Q: Which surface does this nanobody cover on its target, a DUF6578 domain-containing protein from Nocardioides?

Target sequence: MDALVWVDAYEVQCCGEPFTVGLNVTWPMSGQLNIAAFMELTGADTAASVSMAVDRHARRAEDTVDHTGTVTRIERYRCRHAQGHVVPGTVEVRPIFEADGWEPEEDGVDFVGYLVTLTDIQRAVEG

Starting nanobody: QVQLVESGGGSAQPGGSLRLSCAVSGSTSGIVMMGWFRQAPGKQRELVARIFVPNGKTNYADSVKGRFTISRDNGWNTVYLQSNSLKPEDSAVYYCNVADQSGYPPISTYYWGQGTQVTVSS

Predicted structure:
Amino acid sequence: MDALVWVDAYEVQCCGEPFTVGLNVTWPMSGQLNIAAFMELTGADTAASVSMAVDRHARRAEDTVDHTGTVTRIERYRCRHAQGHVVPGTVEVRPIFEADGWEPEEDGVDFVGYLVTLTDIQRAVEG
Amino acid sequence: QVQLVESGGGSAQPGGSLRLSCAVSGSTSGIVMMGWFRQAPGKQRELVARIFVPNGKTNYADSVKGRFTISRDNGWNTVYLQSNSLKPEDSAVYYCNVADQSGYPPISTYYWGQGTQVTVSS
């Protein structure tokens, strides 16, 4: 079973570890997504396909569940913002093999995160 | 709904100091990161320093490590950049920014200030 998972720049830069295509990961994830924000960044079709986001800072423990999976694709997202909104036409998406959270930021282009495909995704056994 | 106002820029001699401030107001409860960037004429805007709200972790550009310090007040209403041992190559417009994660779990979106000029004489 494959899942499309958002890994925000903040999550990696603050508190995450680098990862690569082929790596098995265990990440705390939430299925409660701000769809409007994703539509602004990814467009409607991609936003509808995102199932979870990594969240190491959930306010309630029950809002996240650890999942394991194998990284099969990483897409880096960058864009410009105006007043907290994505500026239309400025989104850059690039497939990459290694993600360390320190992607190029130049001329006001913000690195916003990664869209990650996980295969063999499994919910970790909870108590 | 977030407003950023930078202040504290101005002129300095080499070896001098300036303290930049960024007042953060509006709907601020979703802010997770505050930072400073700078842009010199003809150059790309570059990171200077950032601080993460939940744990206070900081990150600095190599060119300013040991000379610049990012800090904040207790309420995260103001972020500061203490800029010591200034060099002519530090001359730039300095911009404050914040990353906001309204909604849960969110995508970060960014707000930028209008900038404050720092000029270090040669």
């Amino acid at each position: 079973m494959d899942a499309l998972v958002w890994v925000d720049a903040y999550e990696v830069q603050c508190c995450g570890e680098p990862f690569t295509v082929g790596l098995n990961v265990t990440w705390p994830m939430s299925g409660q997504l701000n769809i409007a924000a994703f539509m602004e960044l990814t467009g409607a079709d991609t936003a509808a396909s995102v199932s979870m986001a990594v969240d190491r800072h959930a306010r309630r423990a029950e809002d996240t569940v650890d999942h394991t999976g194998t990284v099969t694709r990483i897409e880096r997202y960058r864009c410009r913002h105006a007043q907290g909104h994505v500026v239309p036409g400025t989104v850059e998406v690039r497939p990459i093999f290694e993600a360390d959270g320190w992607e190029p930021e130049e001329d006001g282009v913000d690195f916003v995160g990664y869209l990650v495909t996980l295969t063999d995704i499994q919910r970790a056994v909870e108590g | 709904q977030v407003q950023l106002v930078e202040s504290g820029g101005g002129s300095a001699q080499p070896g001098g100091s300036l303290r930049l401030s960024c007042a953060v107001s509006g709907s601020t409860s979703g802010i997770v990161m505050m930072g400073w960037f700078r842009q010199a004429p003809g150059k790309q805007r570059e990171l200077v320093a950032r601080i993460f709200v939940p744990n206070g972790k900081t990150n600095y550009a190599d060119s300013v490590k040991g000379r610049f310090t990012i800090s904040r007040d207790n309420g995260w209403n103001t972020v500061y950049l203490q800029s010591n041992s200034l060099k002519p190559e530090d001359s730039a417009v300095y911009y404050c920014n914040v990353a906001d994660q309204s909604g849960y779990p969110p995508i970060s979106t960014y707000y930028w200030g209008q900038g404050t000029q720092v000029t270090v004489s040669s």

A: It covers a patch of helices, strands and loops. CDR2 meets target Y10, Q13 and C14, while CDR3 stretches from target W6 and F38 to H81 and G84. Numbering is sequential along each chain, not an antibody scheme. All structures and binding effects here are computed, not measured.

Q: How does the first round go, with P54->Y + P105->Q + S108->Y?

A: It ranks far lower than the start. Binder P54 lay against target Y10 and H57, P105 touched target L33 and A53, and S108 hydrogen-bonded to target D8. The larger replacements may not fit, but no reliable pose emerges to tell.

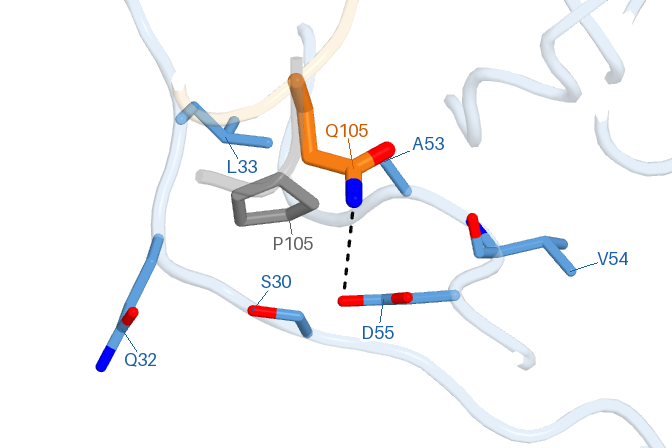
P105->Q near target Q32, L33 and A53, with the old side chain gray, the new orange and target residues blue. Here and below, any dashes link polar atoms that lie close in one sampled model; the text goes by what most predictions agree on, which may be fewer bonds.

Q: What about F52->Y + K57->Q?

A: The pair is predicted to be neutral, so the starting design stays. Tyrosine keeps the ring contacts with target Y10, Q13 and C14 and adds a hydrogen bond to Q13, while binder R50 loses its own. Glutamine, like lysine, bonds to the target's C14 backbone.

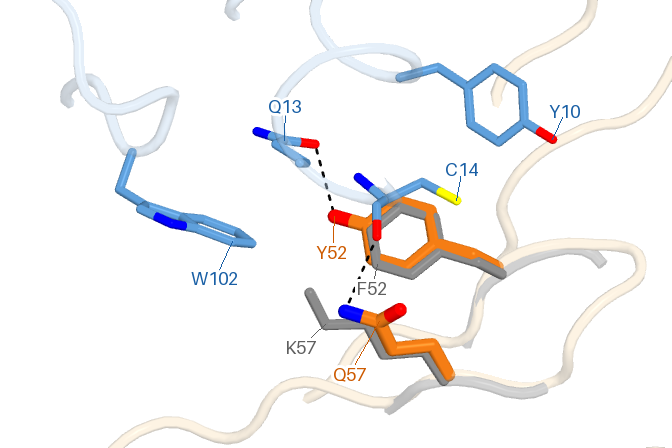
F52->Y + K57->Q beside target Y10, Q13 and C14.

Q: And F52->S + G103->D?

A: This ranks lower than the start. Serine hydrogen-bonds to target Y10 and aspartate to target N34, but the ring's packing disappears, as does binder R50's salt bridge to target E105. The new bonds apparently cannot compensate.

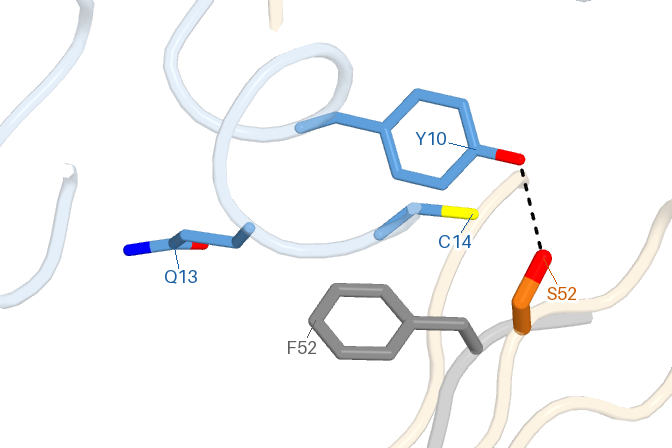
F52->S with target Y10, Q13 and C14.

Q: What happens with R50->G + P106->Y?

A: The combination is predicted to be deleterious. Tyrosine reaches target S30, L33, A53 and D55, where proline only grazed the surface. Glycine, however, gives up arginine's links to target Q13 and E105, which may outweigh that gain.

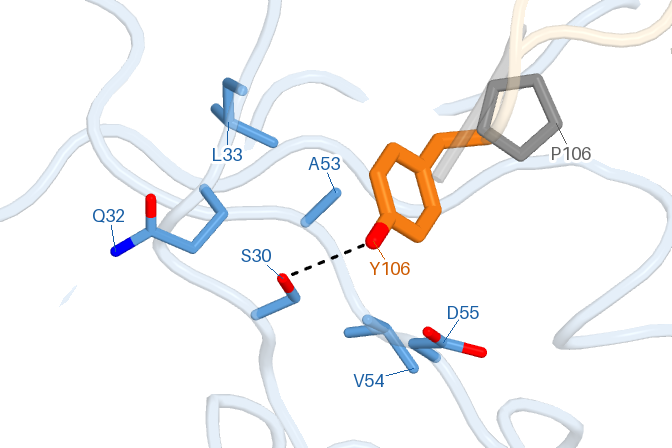
P106->Y among target S30, L33, A53 and D55.

Q: How about Y110->R + Y111->G?

A: It ranks far below the start, with no dependable pose. Binder Y110 rested on target H81, D110 and V112, and binder Y111 on target Q83 and G84. Removing both rings plausibly takes away an anchor.

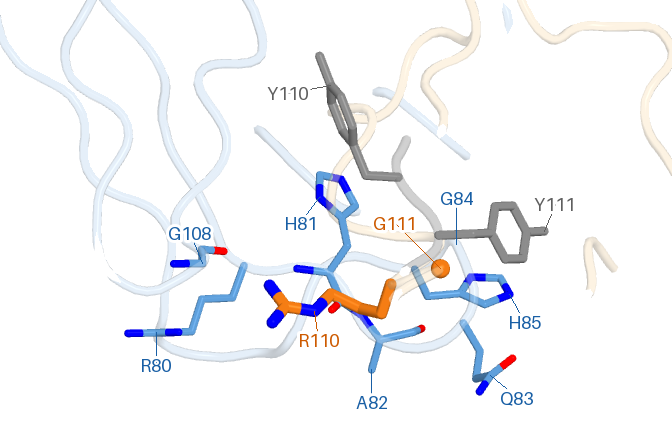
Y110->R + Y111->G laid onto the earlier design's pose, near target H81, Q83 and G84.

Q: What does Y104->D + P105->N + T109->V do?

A: It is predicted to be beneficial and becomes the best design so far. Position 104 remains peripheral, asparagine trades proline's contacts for target A37, and valine stays against target H81 and G84 without threonine's hydrogen bond. Binder P106 gains a backbone bond to target W6 and packs against target F38, suggesting a better-seated loop, though no single swap can be credited.

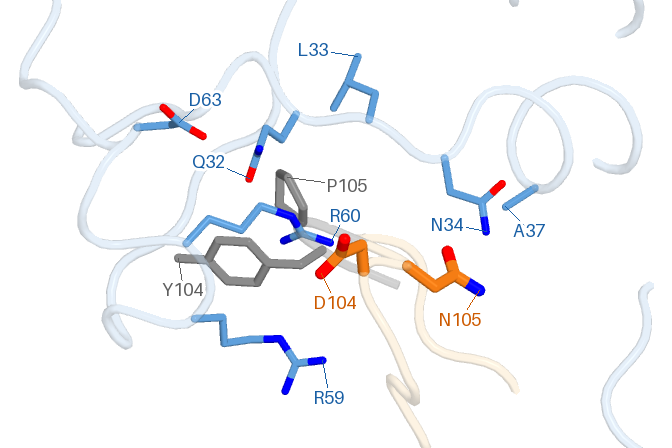
Y104->D + P105->N near target L33, N34, A37 and R60.

Q: From there, D104->Y + P106->G + Y110->K?

A: That ranks lower and is dropped. Lysine gains a salt bridge to target E105, but tyrosine at 104 finds no lasting partner, and glycine loses proline's hold on target W6 and F38. A more flexible loop may be part of the cost.

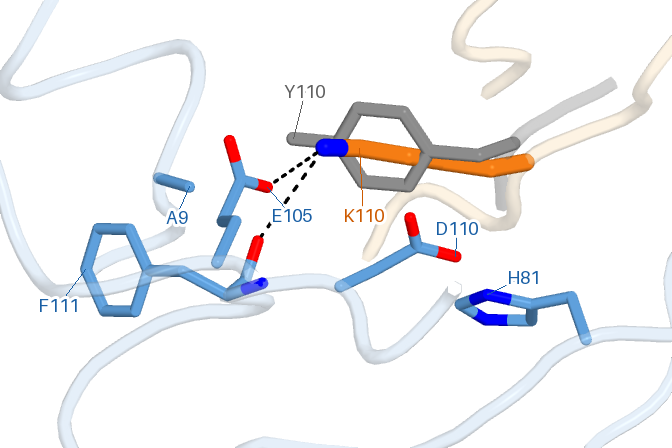
Y110->K with target H81, E105 and D110.

Q: And G30->Y + S102->T + Y111->A?

A: These swaps are predicted to be deleterious together. The new tyrosine reaches target R59, and position 102 has no stable contact either way. Alanine cannot cover target Q83 and G84 as the ring did, the likeliest cost.

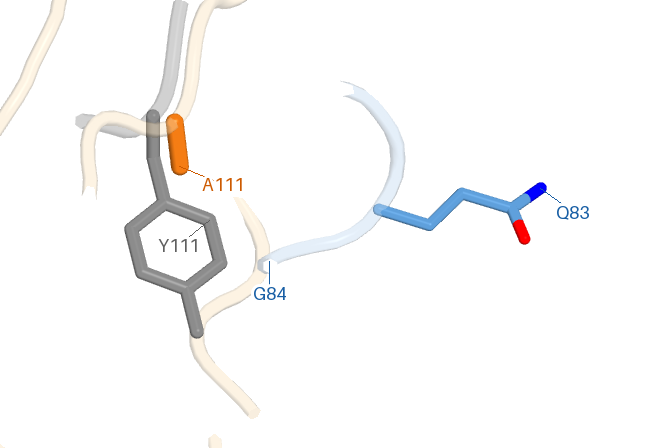
Y111->A beside target Q83 and G84.

Q: What comes of S102->A + Y110->F?

A: The design ranks higher, and both swaps carry forward. Phenylalanine keeps the packing on target H81 and D110 without tyrosine's bond to the target's F111 backbone, so that hydroxyl seems dispensable. Alanine makes no lasting contact. Elsewhere, binder M33 meets target Y10 and binder R50 regains target E105.

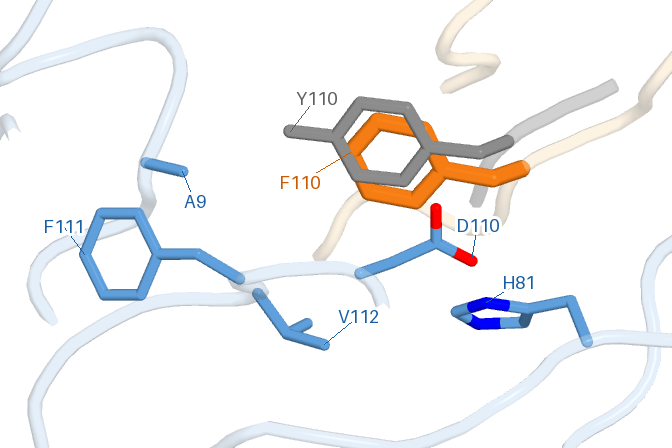
Y110->F near target H81, D110 and F111.

Q: How does N59->L + V109->S fare?

A: It ranks lower than the best design so far. Leucine touches target W102 just as asparagine did. Serine hydrogen-bonds to the target's G84 backbone but loses target H81, hinting that valine's bulk is worth more than that bond.

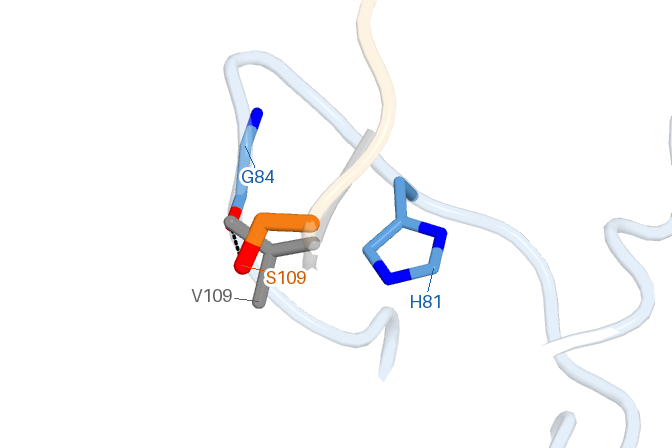
V109->S with target H81 and G84.

Q: What about D104->Y + V109->T + F110->Y?

A: Restoring these starting residues is predicted to be strongly deleterious. The hydroxyls at 109 and 110 regain their bonds to the target backbone, while position 104 exchanges a backbone bond to target R60 for packing. Binder M33 loses target Y10, and binder I107 loses target V112. These modest changes do not explain so large a fall.

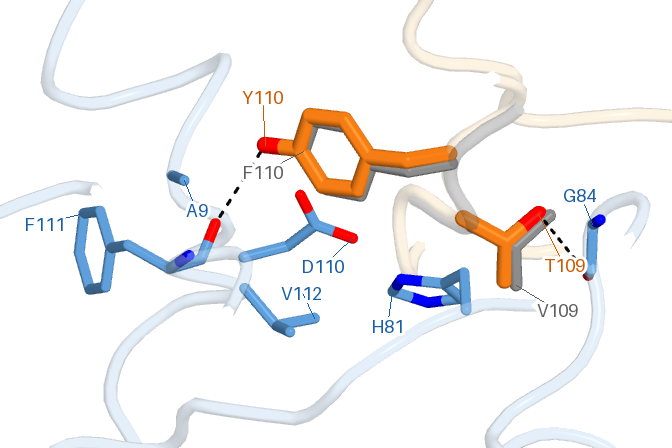
F110->Y + V109->T near target H81, G84 and F111.

Q: And F52->Y + V53->S?

A: This pair is predicted to be beneficial, giving a new best design so far. Tyrosine again hydrogen-bonds to target Q13, position 53 gains a backbone bond to target Y10, and binder R45 pairs its backbone with target D107. The bonds at 52 and 53 also appeared in the neutral second round, with valine at 53, so they cannot be the whole explanation.

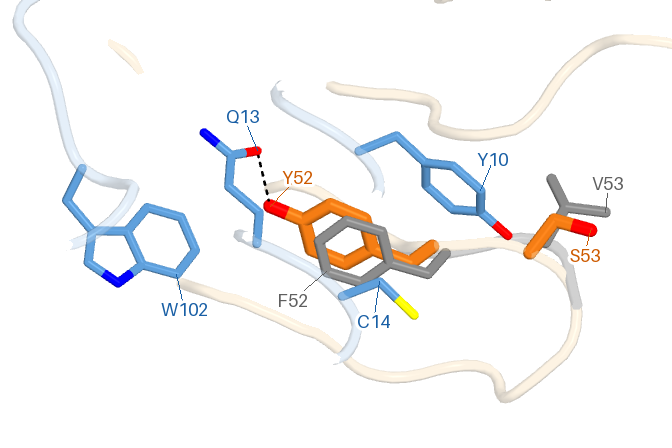
F52->Y + V53->S beside target Y10, Q13 and C14.

Q: What happens with Q101->W + P106->W?

A: The result ranks lower. Both tryptophans spread widely, 101 over target Y10 and H57, and 106 over target L33 and D55. Yet glutamine's bond to target D8 and proline's contact with target F38 vanish, and binder I107 loses target A37 and V112. The bulk may unseat the loop.

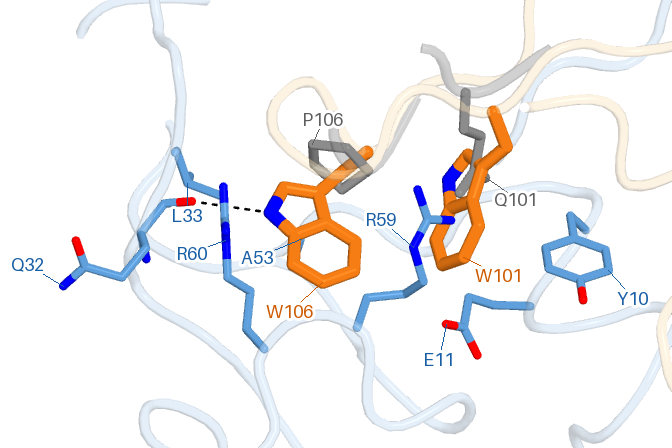
P106->W + Q101->W among target Y10, L33, A53 and R59.

Q: How about D104->E + Y111->T?

A: That is predicted to be deleterious. Aspartate only brushed target R59, and glutamate holds nothing steadily. Threonine loses target Q83 and G84, again suggesting that this spot suits a ring.

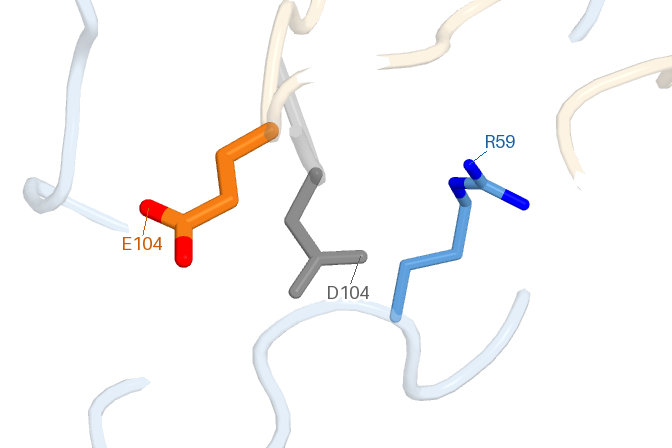
D104->E near target R59.

Q: And M33->Q + Y52->F + P106->G?

A: It ranks far lower and is not kept. Glutamine loses methionine's packing on target Y10, and phenylalanine cannot hydrogen-bond to target Q13. Glycine keeps the backbone bond to target W6 but loses target F38 and A53. CDR1 and CDR3 may both be loosened by shedding nonpolar contact.

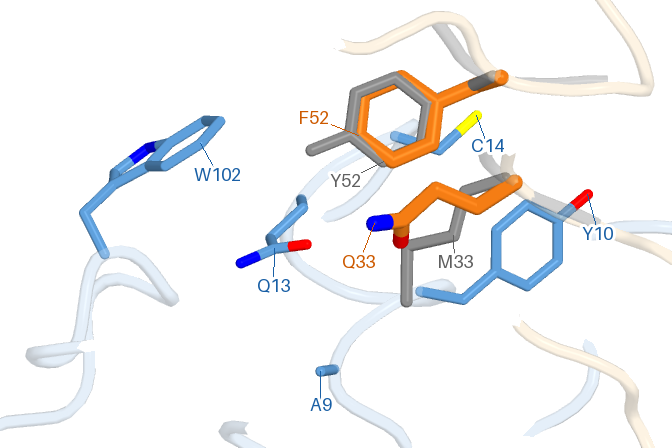
Y52->F + M33->Q near target Y10, Q13 and C14.

Q: Which design is best overall?

A: The one from round twelve, which has a confident predicted interface and ranks far higher than the start. It carries F52->Y + V53->S + S102->A + Y104->D + P105->N + T109->V + Y110->F.

Final nanobody: QVQLVESGGGSAQPGGSLRLSCAVSGSTSGIVMMGWFRQAPGKQRELVARIYSPNGKTNYADSVKGRFTISRDNGWNTVYLQSNSLKPEDSAVYYCNVADQAGDNPISVFYWGQGTQVTVSS

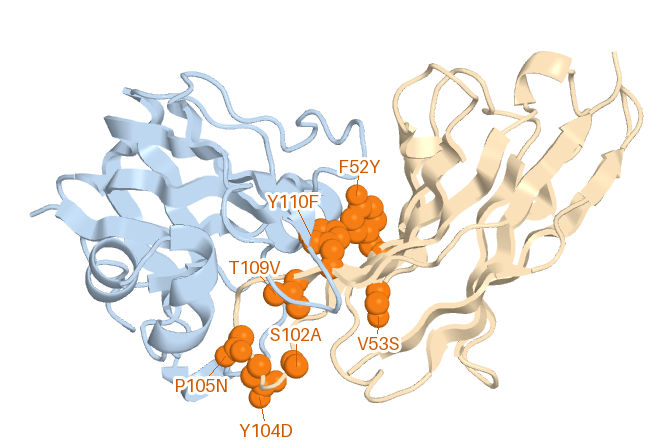
The final complex, with the target pale blue, the binder pale orange and side chains that differ from the start as orange spheres.

Q: So what does this target want from a binder?

A: The predictions favor a snug, largely nonpolar CDR3. Binder P106 and I107 cover the patch around target W6, F38 and L41, although I107 is never varied. Valine at 109 and rings at 110 and 111 suit the region around target H81, Q83 and G84. Around target Y10, the favored arrangement is binder M33 with a ring at 52. Polar support comes from binder Q101 and S108 at target D8, and binder R50 at target E105.

The models disfavor glycine or large aromatics at 106, positive charge at 110 and small residues at 111. Because the swaps always come in groups, these preferences are inferences. Extra hydrogen bonds or broader contact alone do not ensure stronger predicted binding, especially when existing packing is lost.